The starting design is a nanobody modelled against a helical stretch of heat shock factor-binding protein 1 from Osteoglossocephalai, a group of bony fishes. Nothing here has been measured: the structures and the effects on binding all come from computation.

The target sequence is: MAGSKSKAANDLTAVMETAMQTLQSKFQNLSDQIIAKLDEMGTRIDDLENNVADLMTQAGMEDKNKTKQVYLILVFALKLGRVHDQVLS

The starting nanobody, numbered sequentially along its chain, is: EVQLVESGGGLVQAGGSLRLSCAASGSDLSLSRNRWYRQAPGKQRELVASISSRGITIYVDSVKGRFTISRDNAENTLYLQMNSLKPEDTAVYYCWDYVYGNPPREYWGQGTQVTVSS

The predicted pose of the binder on its target:
């Protein structure tokens, strides 16, 4: 029952299947590249998290000392400002 | 000094399984991001799988569902369980360790050959 129409339809089906397999392979390759880029971004985020943790530790120790110094300076400046305003006014 | 030594590669028939190991010394893998890469002849090295310090795993689609990355903190060893192997998986597989610091440093193993015959 195979005629020239049946053979031509089978040839077209084979061409379409090959084209779909090629497209599928191209999409898988693109997907793999995107996943690799996402994991590279994960490494950059990990680096940022570690750097922020280190900076927060340093800033916490330095900020505690600087906060005390700033507070003492602000209290001193407020007291001097009141004296200064009274003298000038 | 950080050293990474891969093992477990070899020749296997399609549909078979292999387990790759990467023993680390000089660094603590539990504090690191670790990856397996592979490189087929004449092709660029490509990511296969990644595991973060928190244990979060990522796989490329071409191996998802077939490969499993894991880490044994007590033995300081990274693993890649490879199931349902295909001839397309034939490559040299490399262990990768990312040691955070200032500056951060990456380290590579020597590679282990995996060959999948049809």
């Amino acid at each position: 029952m195979a005629g020239s129409k049946s053979k031509a339809a089978n040839d077209l089906t084979a061409v379409m299947e090959t084209a779909m397999q090629t497209l599928q392979s191209k999409f898988q390759n693109l997907s793999d590249q995107i996943i690799a880029k996402l994991d590279e971004m994960g490494t950059r985020i990990d680096d940022l998290e570690n750097n922020v943790a280190d900076l927060m530790t340093q800033a916490g120790m330095e900020d505690k000392n600087k906060t005390k110094q700033v507070y003492l300076i602000l209290v001193f400046a407020l007291k001097l400002g009141r004296v200064h305003d009274q003298v000038l006014s | 000094e950080v050293q990474l030594v891969e093992s477990g590669g070899g020749l296997v028939q399609a549909g078979g399984s292999l387990r790759l190991s990467c023993a680390a010394s000089g660094s603590d893998l539990s504090l690191s991001r670790n990856r397996w890469y592979r490189q087929a002849p004449g092709k660029q090295r490509e990511l296969v799988a990644s595991i973060s310090s928190r244990g979060i795993t990522i796989y490329v689609d071409s191996v998802k569902g077939r490969f499993t990355i894991s880490r044994d903190n007590a033995e300081n060893t990274l693993y890649l369980q490879m199931n349902s192997l295909k001839p397309e998986d034939t490559a040299v597989y490399y262990c990768w360790d990312y040691v955070y610091g200032n500056p951060p440093r990456e380290y590579w193993g020597q590679g282990t050959q995996v060959t999948v015959s049809s």

The nanobody lies along an acidic surface. In CDR1, Arg33 forms salt bridges with the target's Asp39 and Asp46 and rests against Gly42, while Arg35 pairs with the same Asp39 and hydrogen-bonds to the target's Thr43. In CDR2, Ser50 and Ile58 also meet that aspartate, and Arg54 reaches the target's Glu49. In CDR3, Tyr98 and Tyr100 cover the target's Thr43, Asp46, Asp47 and Asn50. Framework residues Leu47, Val60, Asp61 and Ser62 sit along the target between Gln28 and Ala36. Each design below is compared with the parent sequence, meaning the best one so far, and all mutations are in the nanobody.

Arg35 to Asn, Ile58 to Lys and Tyr100 to His are together predicted to be severely damaging. The design has no reliable pose, so we can only reason from the parent's contacts. Asparagine is shorter than arginine and neutral, so it cannot keep the salt bridge to the target's Asp39. Histidine offers less surface than tyrosine to the target's Asp46 and Asn50. Either loss could matter, as could the new lysine.

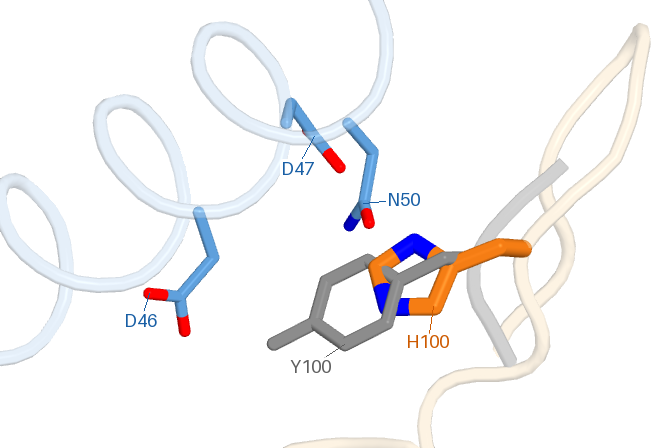
Tyr100 to His, overlaid on the parent's pose near the target's Asp46, Asp47 and Asn50, with the old side chain gray, the new one orange and target residues blue. These views use one predicted model apiece and draw its polar contacts as dashes; the description keeps to bonds found in a majority of the models.

Pairing Arg33 to Lys with Arg35 to His is also predicted to be highly damaging, and no convincing complex forms. Both arginines engage the target's Asp39 in the parent. Lysine keeps the charge but lacks the broad guanidinium group that may let Arg33 span two aspartates, and histidine is short and mostly uncharged at neutral pH.

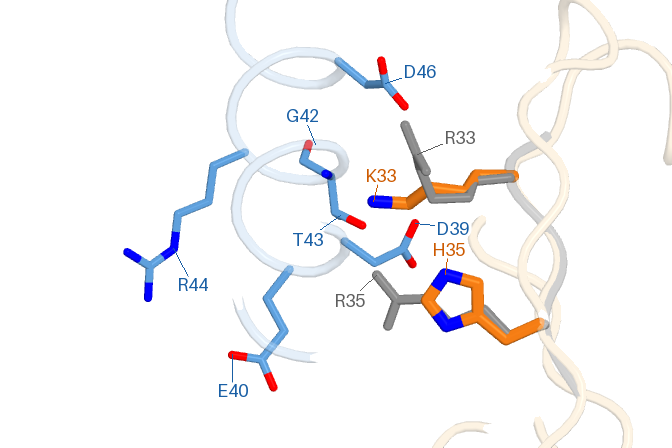
Arg33 to Lys and Arg35 to His, overlaid on the parent's pose beside the target's Asp39, Gly42, Thr43 and Asp46.

The combination of Ser50 to Lys, Arg54 to Val and Tyr59 to Ile is predicted to do heavy damage. The nanobody's placement becomes uncertain. Valine gives up the salt bridge to the target's Glu49, while Tyr59 only grazes the target's Ile35 to begin with. Lysine might seem a good partner for the target's Asp39, but it may not fit where a small serine makes a hydrogen bond.

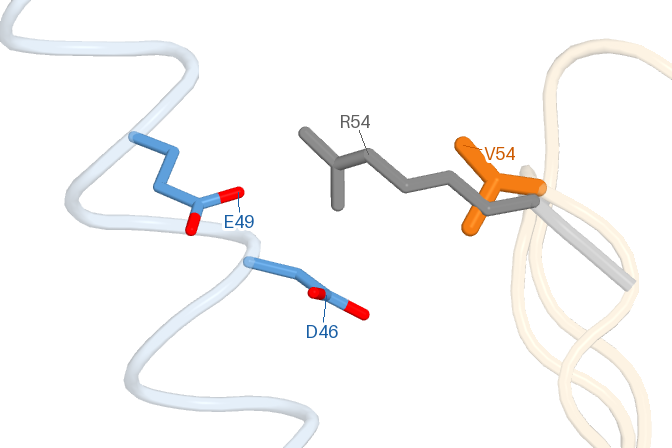
Arg54 to Val, overlaid on the parent's pose near the target's Asp46 and Glu49.

For Ser50 to His, Tyr59 to Ile and Tyr98 to His, the prediction is again severe damage, with no dependable pose. A ring replaces the small hydroxyl-bearing side chain next to the target's Asp39. Tyr98 lies against the target's Thr43 and hydrogen-bonds to Asp47, and the shorter histidine may fail to reach that far.

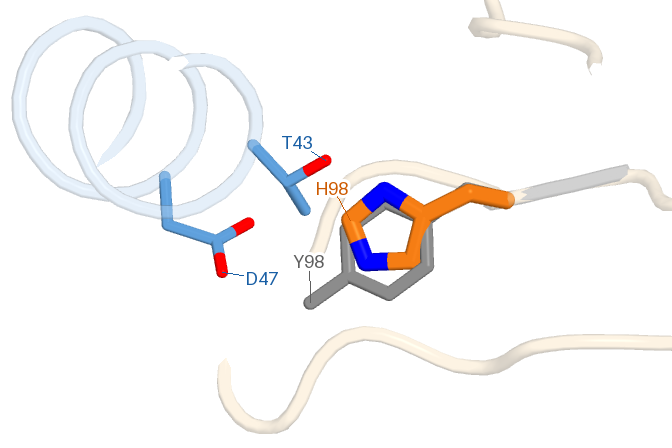
Tyr98 to His, overlaid on the parent's pose near the target's Thr43 and Asp47.

Arg33 to Gln with Tyr100 to Trp is predicted to be strongly damaging. Glutamine can donate hydrogen bonds but has no charge to offer the target's Asp39 and Asp46. Tryptophan stays aromatic, though its larger ring could crowd the helix. Without a trustworthy pose, these explanations cannot be told apart.

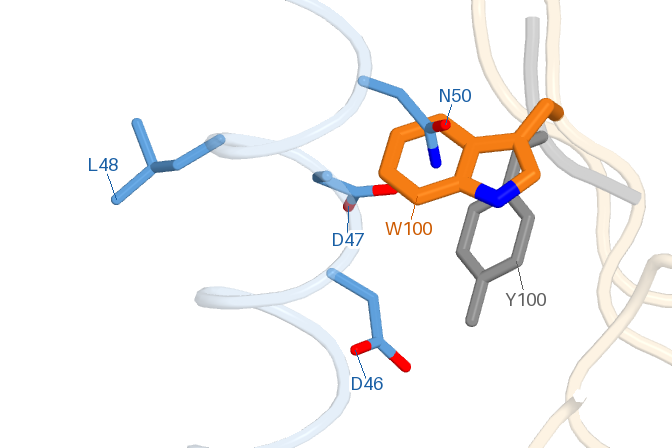
Tyr100 to Trp, overlaid on the parent's pose near the target's Asp46, Asp47 and Asn50.

Arg54 to Lys together with Tyr100 to Phe is predicted to be advantageous, and this design becomes the parent sequence. Lys54 makes no lasting contact, so the salt bridge to the target's Glu49 is gone. Phe100 loses the hydrogen bond to the target's Asp46, but its ring now lies against Asp47 as well as Asp46 and Asn50. Elsewhere, the nanobody's Arg33 gains a hydrogen bond to the target's Thr43, and its Val60 meets the target's Ile35. The design improves despite giving up polar contacts, which suggests that the fit of the ring matters more than its hydroxyl, although neither mutation is tested alone.

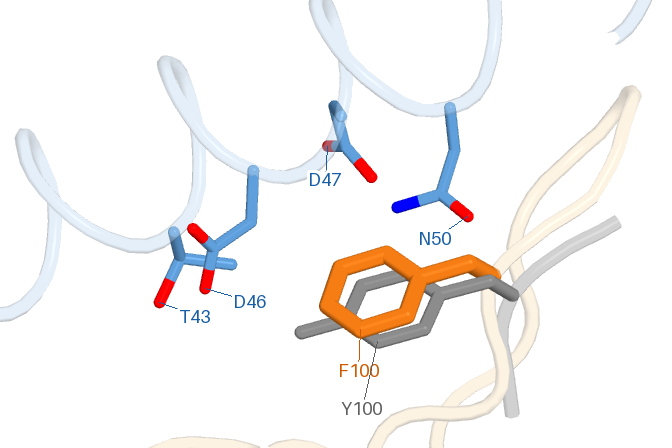
Tyr100 to Phe beside the target's Thr43, Asp46, Asp47 and Asn50.

Leu31 to Gly and Ser52 to Thr are jointly predicted to be advantageous, and both are carried forward. Neither position touches the target steadily before or after, so direct contacts do not explain the gain. The nanobody's Arg33 does acquire a hydrogen bond to the backbone of the target's Gly42, and its Asp61 settles against the target's Ser31. A small adjustment of the loops is one possible cause.

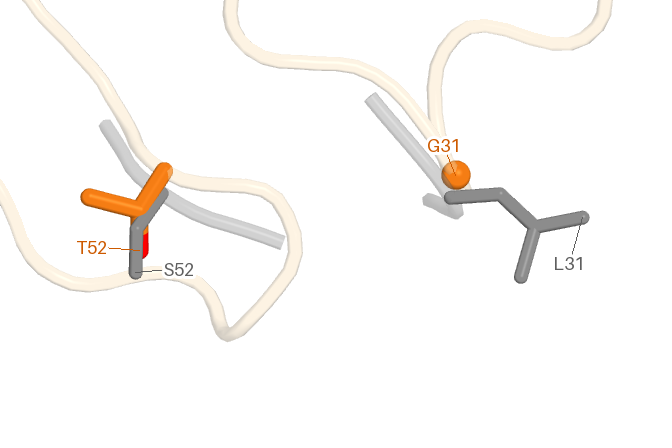
Leu31 to Gly and Ser52 to Thr, with no target residue near enough to be drawn.

A design carrying Arg35 to Lys, Tyr59 to His and Tyr98 to Arg is predicted to be advantageous and takes over as the parent sequence. Lys35 keeps the salt bridge to the target's Asp39 and the hydrogen bond to Thr43, trading a bond to the Asp39 backbone for close packing. Arg98 still lies along the target's Thr43 and Asp47, but now forms a salt bridge with Asp47 where tyrosine made a hydrogen bond. His59, like the tyrosine, only brushes the target's Ile35.

Around these mutations, the nanobody's Trp96 comes to rest on the target's Thr43, and its Pro104 on the target's Asp47. Arg33 loses its hydrogen bond to that threonine, and the nanobody's Asp61 no longer sits close to the like charge of the target's Asp32. Added positive charge on an acidic surface is an appealing explanation, but the credit belongs to the three mutations as a set.

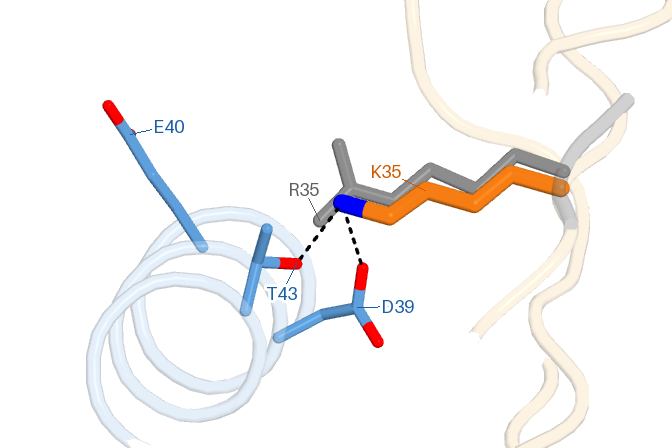
Arg35 to Lys beside the target's Asp39, Glu40 and Thr43.

Arg33 to Tyr plus Ile58 to Thr is predicted to be severely damaging, leaving no credible pose. By now Ile58 makes only glancing contact with the target's Ile35 and Asp39. Suspicion therefore falls more on position 33, where tyrosine could cover the target's Gly42 but cannot form salt bridges with the aspartates on either side.

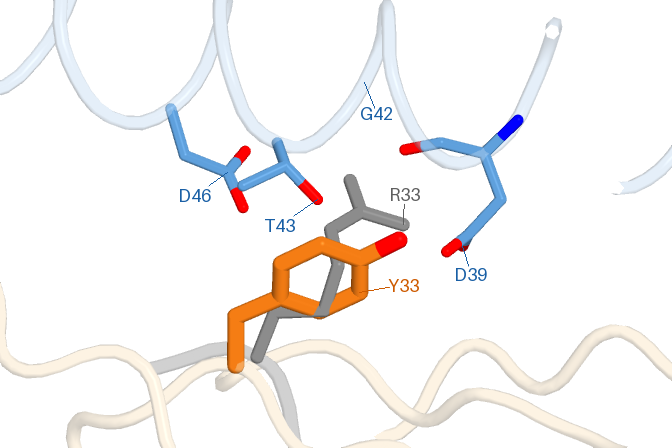
Arg33 to Tyr, overlaid on the parent's pose near the target's Asp39, Gly42, Thr43 and Asp46.

With Ser50 to Glu and Phe100 to Arg, the predicted damage is large and the binding mode is unresolved. Glutamate would put a negative charge next to the target's Asp39. Arginine could in principle suit the target's Asp46 and Asp47, but it replaces a rigid ring that fits against them with a flexible chain. Any electrostatic benefit is not enough to rescue this pair.

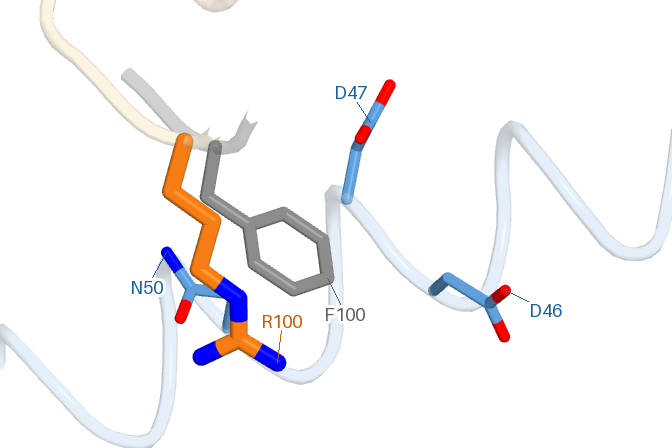
Phe100 to Arg, overlaid on the parent's pose near the target's Asp46, Asp47 and Asn50.

Combining Arg33 to Lys with Ser50 to Asp is predicted to be very damaging, and the nanobody cannot be placed with confidence. Both positions face the target's Asp39. Aspartate probably repels it where serine offered a hydrogen bond, while lysine is unlikely to reproduce all of arginine's bonds to the target's Asp39, Gly42 and Asp46.

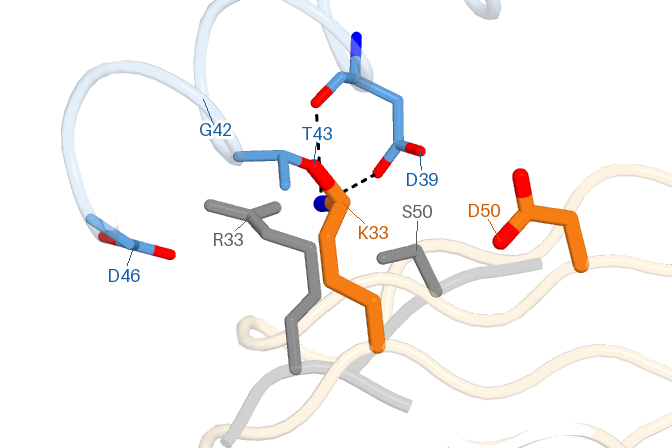
Arg33 to Lys and Ser50 to Asp near the target's Asp39, Gly42, Thr43 and Asp46.

Arg33 to Ala, Lys35 to Asn and Pro104 to His are predicted to be deeply damaging as a group. No well-defined complex emerges. The first two remove both positive charges that pair with the target's Asp39, which could be explanation enough. Replacing the proline may also reshape CDR3 where it meets the target's Asp47.

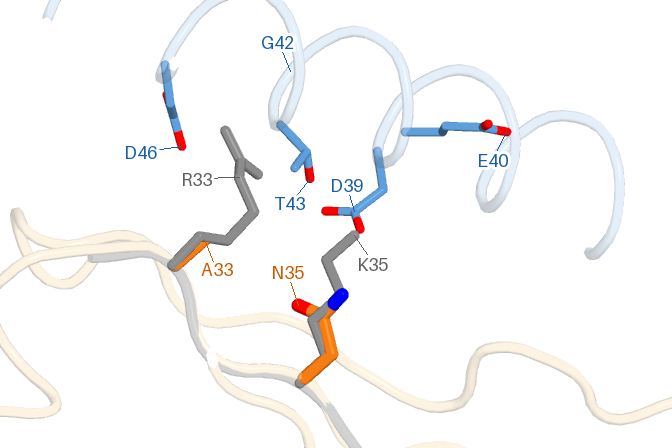
Arg33 to Ala and Lys35 to Asn, overlaid on the parent's pose near the target's Asp39, Thr43 and Asp46.

When Arg33 to Tyr is joined by Ser50 to Asp, the result is predicted to be severely damaging, again without a reliable pose. The nanobody loses a positive charge and gains a negative one right beside the target's Asp39, a shift that runs against the chemistry of this surface.

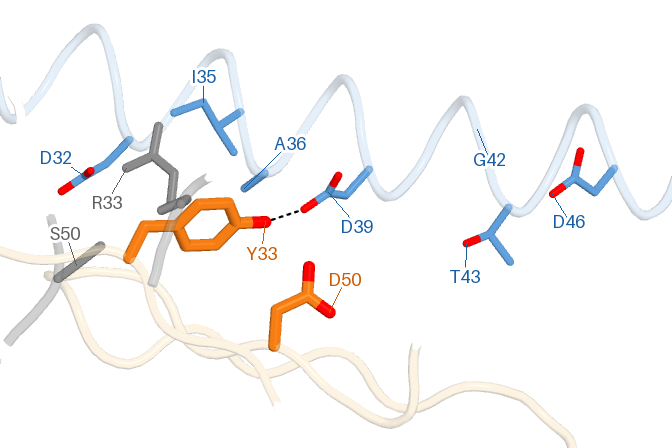
Arg33 to Tyr and Ser50 to Asp near the target's Asp39, Gly42, Thr43 and Asp46.

Arg98 to Asn alongside Phe100 to Ser is predicted to cause major damage. Small polar side chains cannot supply the salt bridge to the target's Asp47 or the ring that covers Asp46, Asp47 and Asn50. The pose becomes uncertain even though CDR1 is unchanged, suggesting that its charges cannot hold the complex without help from CDR3.

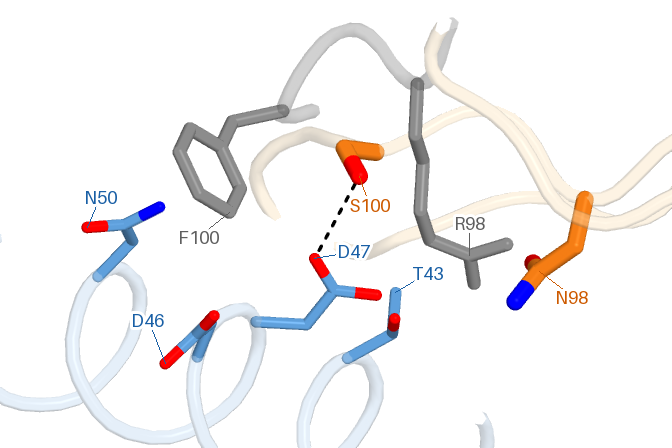
Arg98 to Asn and Phe100 to Ser near the target's Thr43, Asp46, Asp47 and Asn50.

Ser50 to Thr, Arg98 to Tyr and Pro104 to Gln together are predicted to be highly damaging, with no clear placement. Tyrosine gives up the salt bridge to the target's Asp47, yet earlier parents carried Tyr98 and held their pose, so that reversal is an incomplete explanation. Threonine's extra methyl group may crowd the target's Asp39, or CDR3 may miss the proline's rigidity and its packing against the target's Asp47.

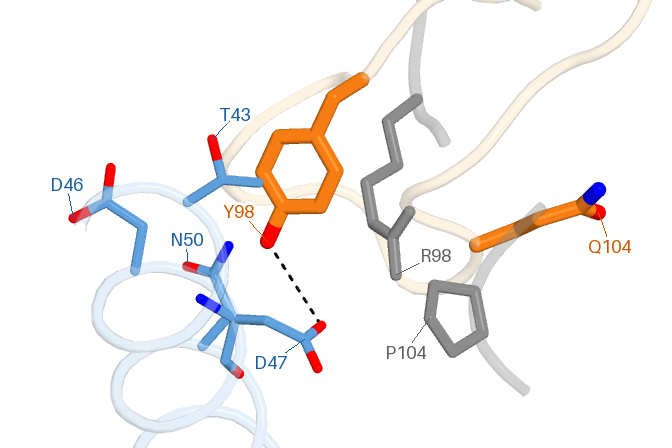
Arg98 to Tyr and Pro104 to Gln near the target's Thr43, Asp46, Asp47 and Asn50.

The set of Arg33 to Gly, Ser50 to Ala and Phe100 to Ala is predicted to be severely damaging and yields no convincing pose. Each mutation trims away a contacting group: the guanidinium between the target's Asp39 and Asp46, the hydroxyl bonded to Asp39, and the ring over Asp46, Asp47 and Asn50. Probably too little remains to orient the nanobody.

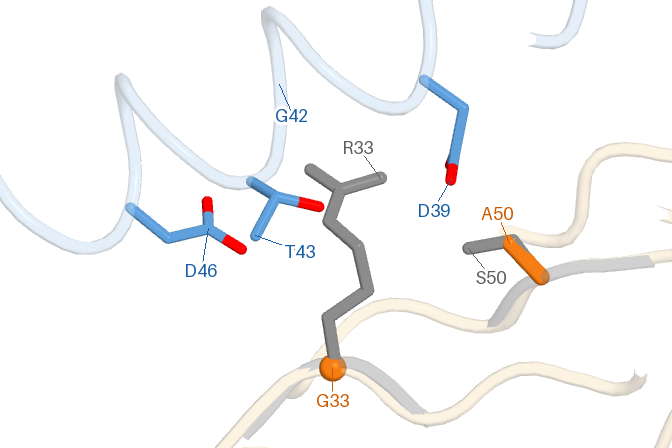
Arg33 to Gly and Ser50 to Ala, overlaid on the parent's pose near the target's Asp39, Gly42, Thr43 and Asp46.

Heavy damage is also predicted for Ser50 to Tyr, His59 to Trp and Arg98 to Asn, where the pose is again undetermined. Tyrosine retains a hydroxyl but carries it on a large ring, probably out of position for the target's Asp39. Tryptophan adds bulk at the edge of the interface, and asparagine removes the charge facing the target's Asp47.

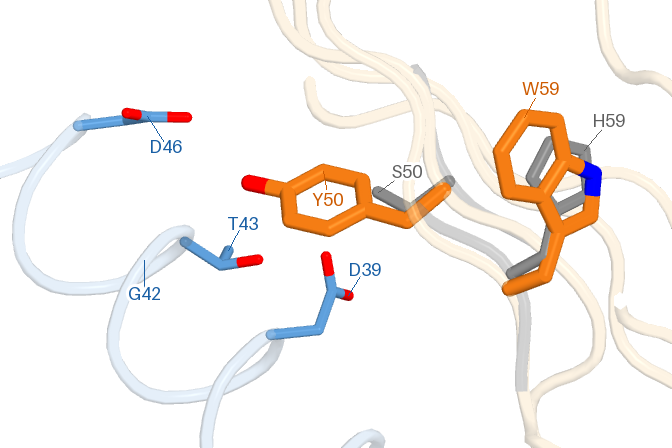
Ser50 to Tyr and His59 to Trp, overlaid on the parent's pose near the target's Asp39, Gly42, Thr43 and Asp46.

Arg33 to Lys with Ile58 to Lys is predicted to be strongly damaging, and no dependable complex is found. This design adds net positive charge, so charge alone is evidently insufficient. Arginine's shape may be needed to link the target's Asp39, Gly42 and Asp46. However, Lys58 also appeared in an earlier design that fared poorly, and it may share the blame.

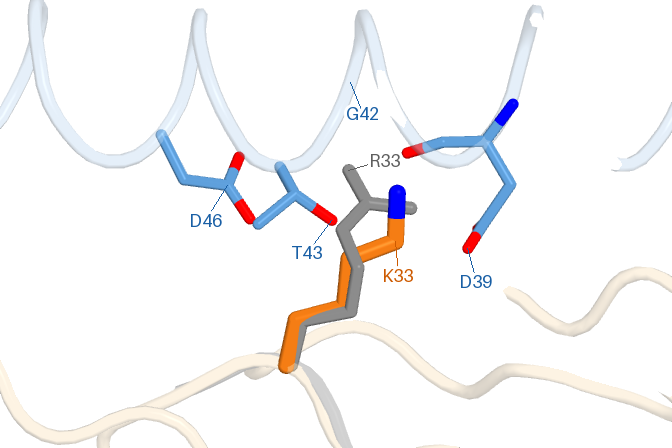
Arg33 to Lys, overlaid on the parent's pose near the target's Asp39, Gly42, Thr43 and Asp46.

The best design overall is the parent sequence established by Arg35 to Lys, Tyr59 to His and Tyr98 to Arg. It also inherits Leu31 to Gly, Ser52 to Thr, Arg54 to Lys and Tyr100 to Phe. It is predicted to be far better than the starting design, although confidence in its modelled interface is only moderate.

Its sequence is: EVQLVESGGGLVQAGGSLRLSCAASGSDLSGSRNKWYRQAPGKQRELVASITSKGITIHVDSVKGRFTISRDNAENTLYLQMNSLKPEDTAVYYCWDRVFGNPPREYWGQGTQVTVSS

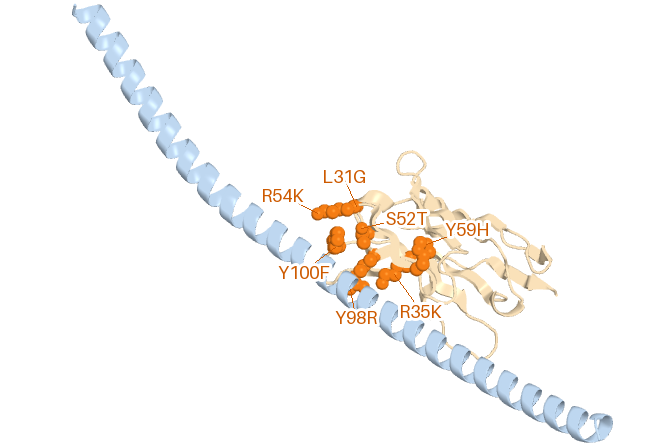
The whole final complex, with the target pale blue, the nanobody pale orange and the side chains that differ from the start shown as orange spheres.

Against this target, the predictions favor well-placed positive charges along the helical face that carries Asp39, Asp46 and Asp47. On the nanobody, that means arginine at 33 to span the first two aspartates, lysine or arginine at 35 to engage the target's Asp39 and Thr43, and arginine at 98 to pair with the target's Asp47. They also favor a small serine at 50 for its hydrogen bond, and phenylalanine at 100 to lie over the target's Asp46, Asp47 and Asn50. The nanobody's Trp96 and Pro104 add packing, and its Leu47, Val60, Asp61 and Ser62 hold the other end of the site, though of these only the proline was varied. The salt bridge from position 54 to the target's Glu49 appears dispensable.

The predictions disfavor replacing the nanobody's Arg33 or Ser50, putting acidic or bulky side chains at 50, removing the charge at 35, and placing short polar residues at 98 or 100. Because every design changed several positions at once, these preferences are inferred from recurring patterns. Together they favor a binder that complements the acidic helix in side-chain length and shape as well as in charge.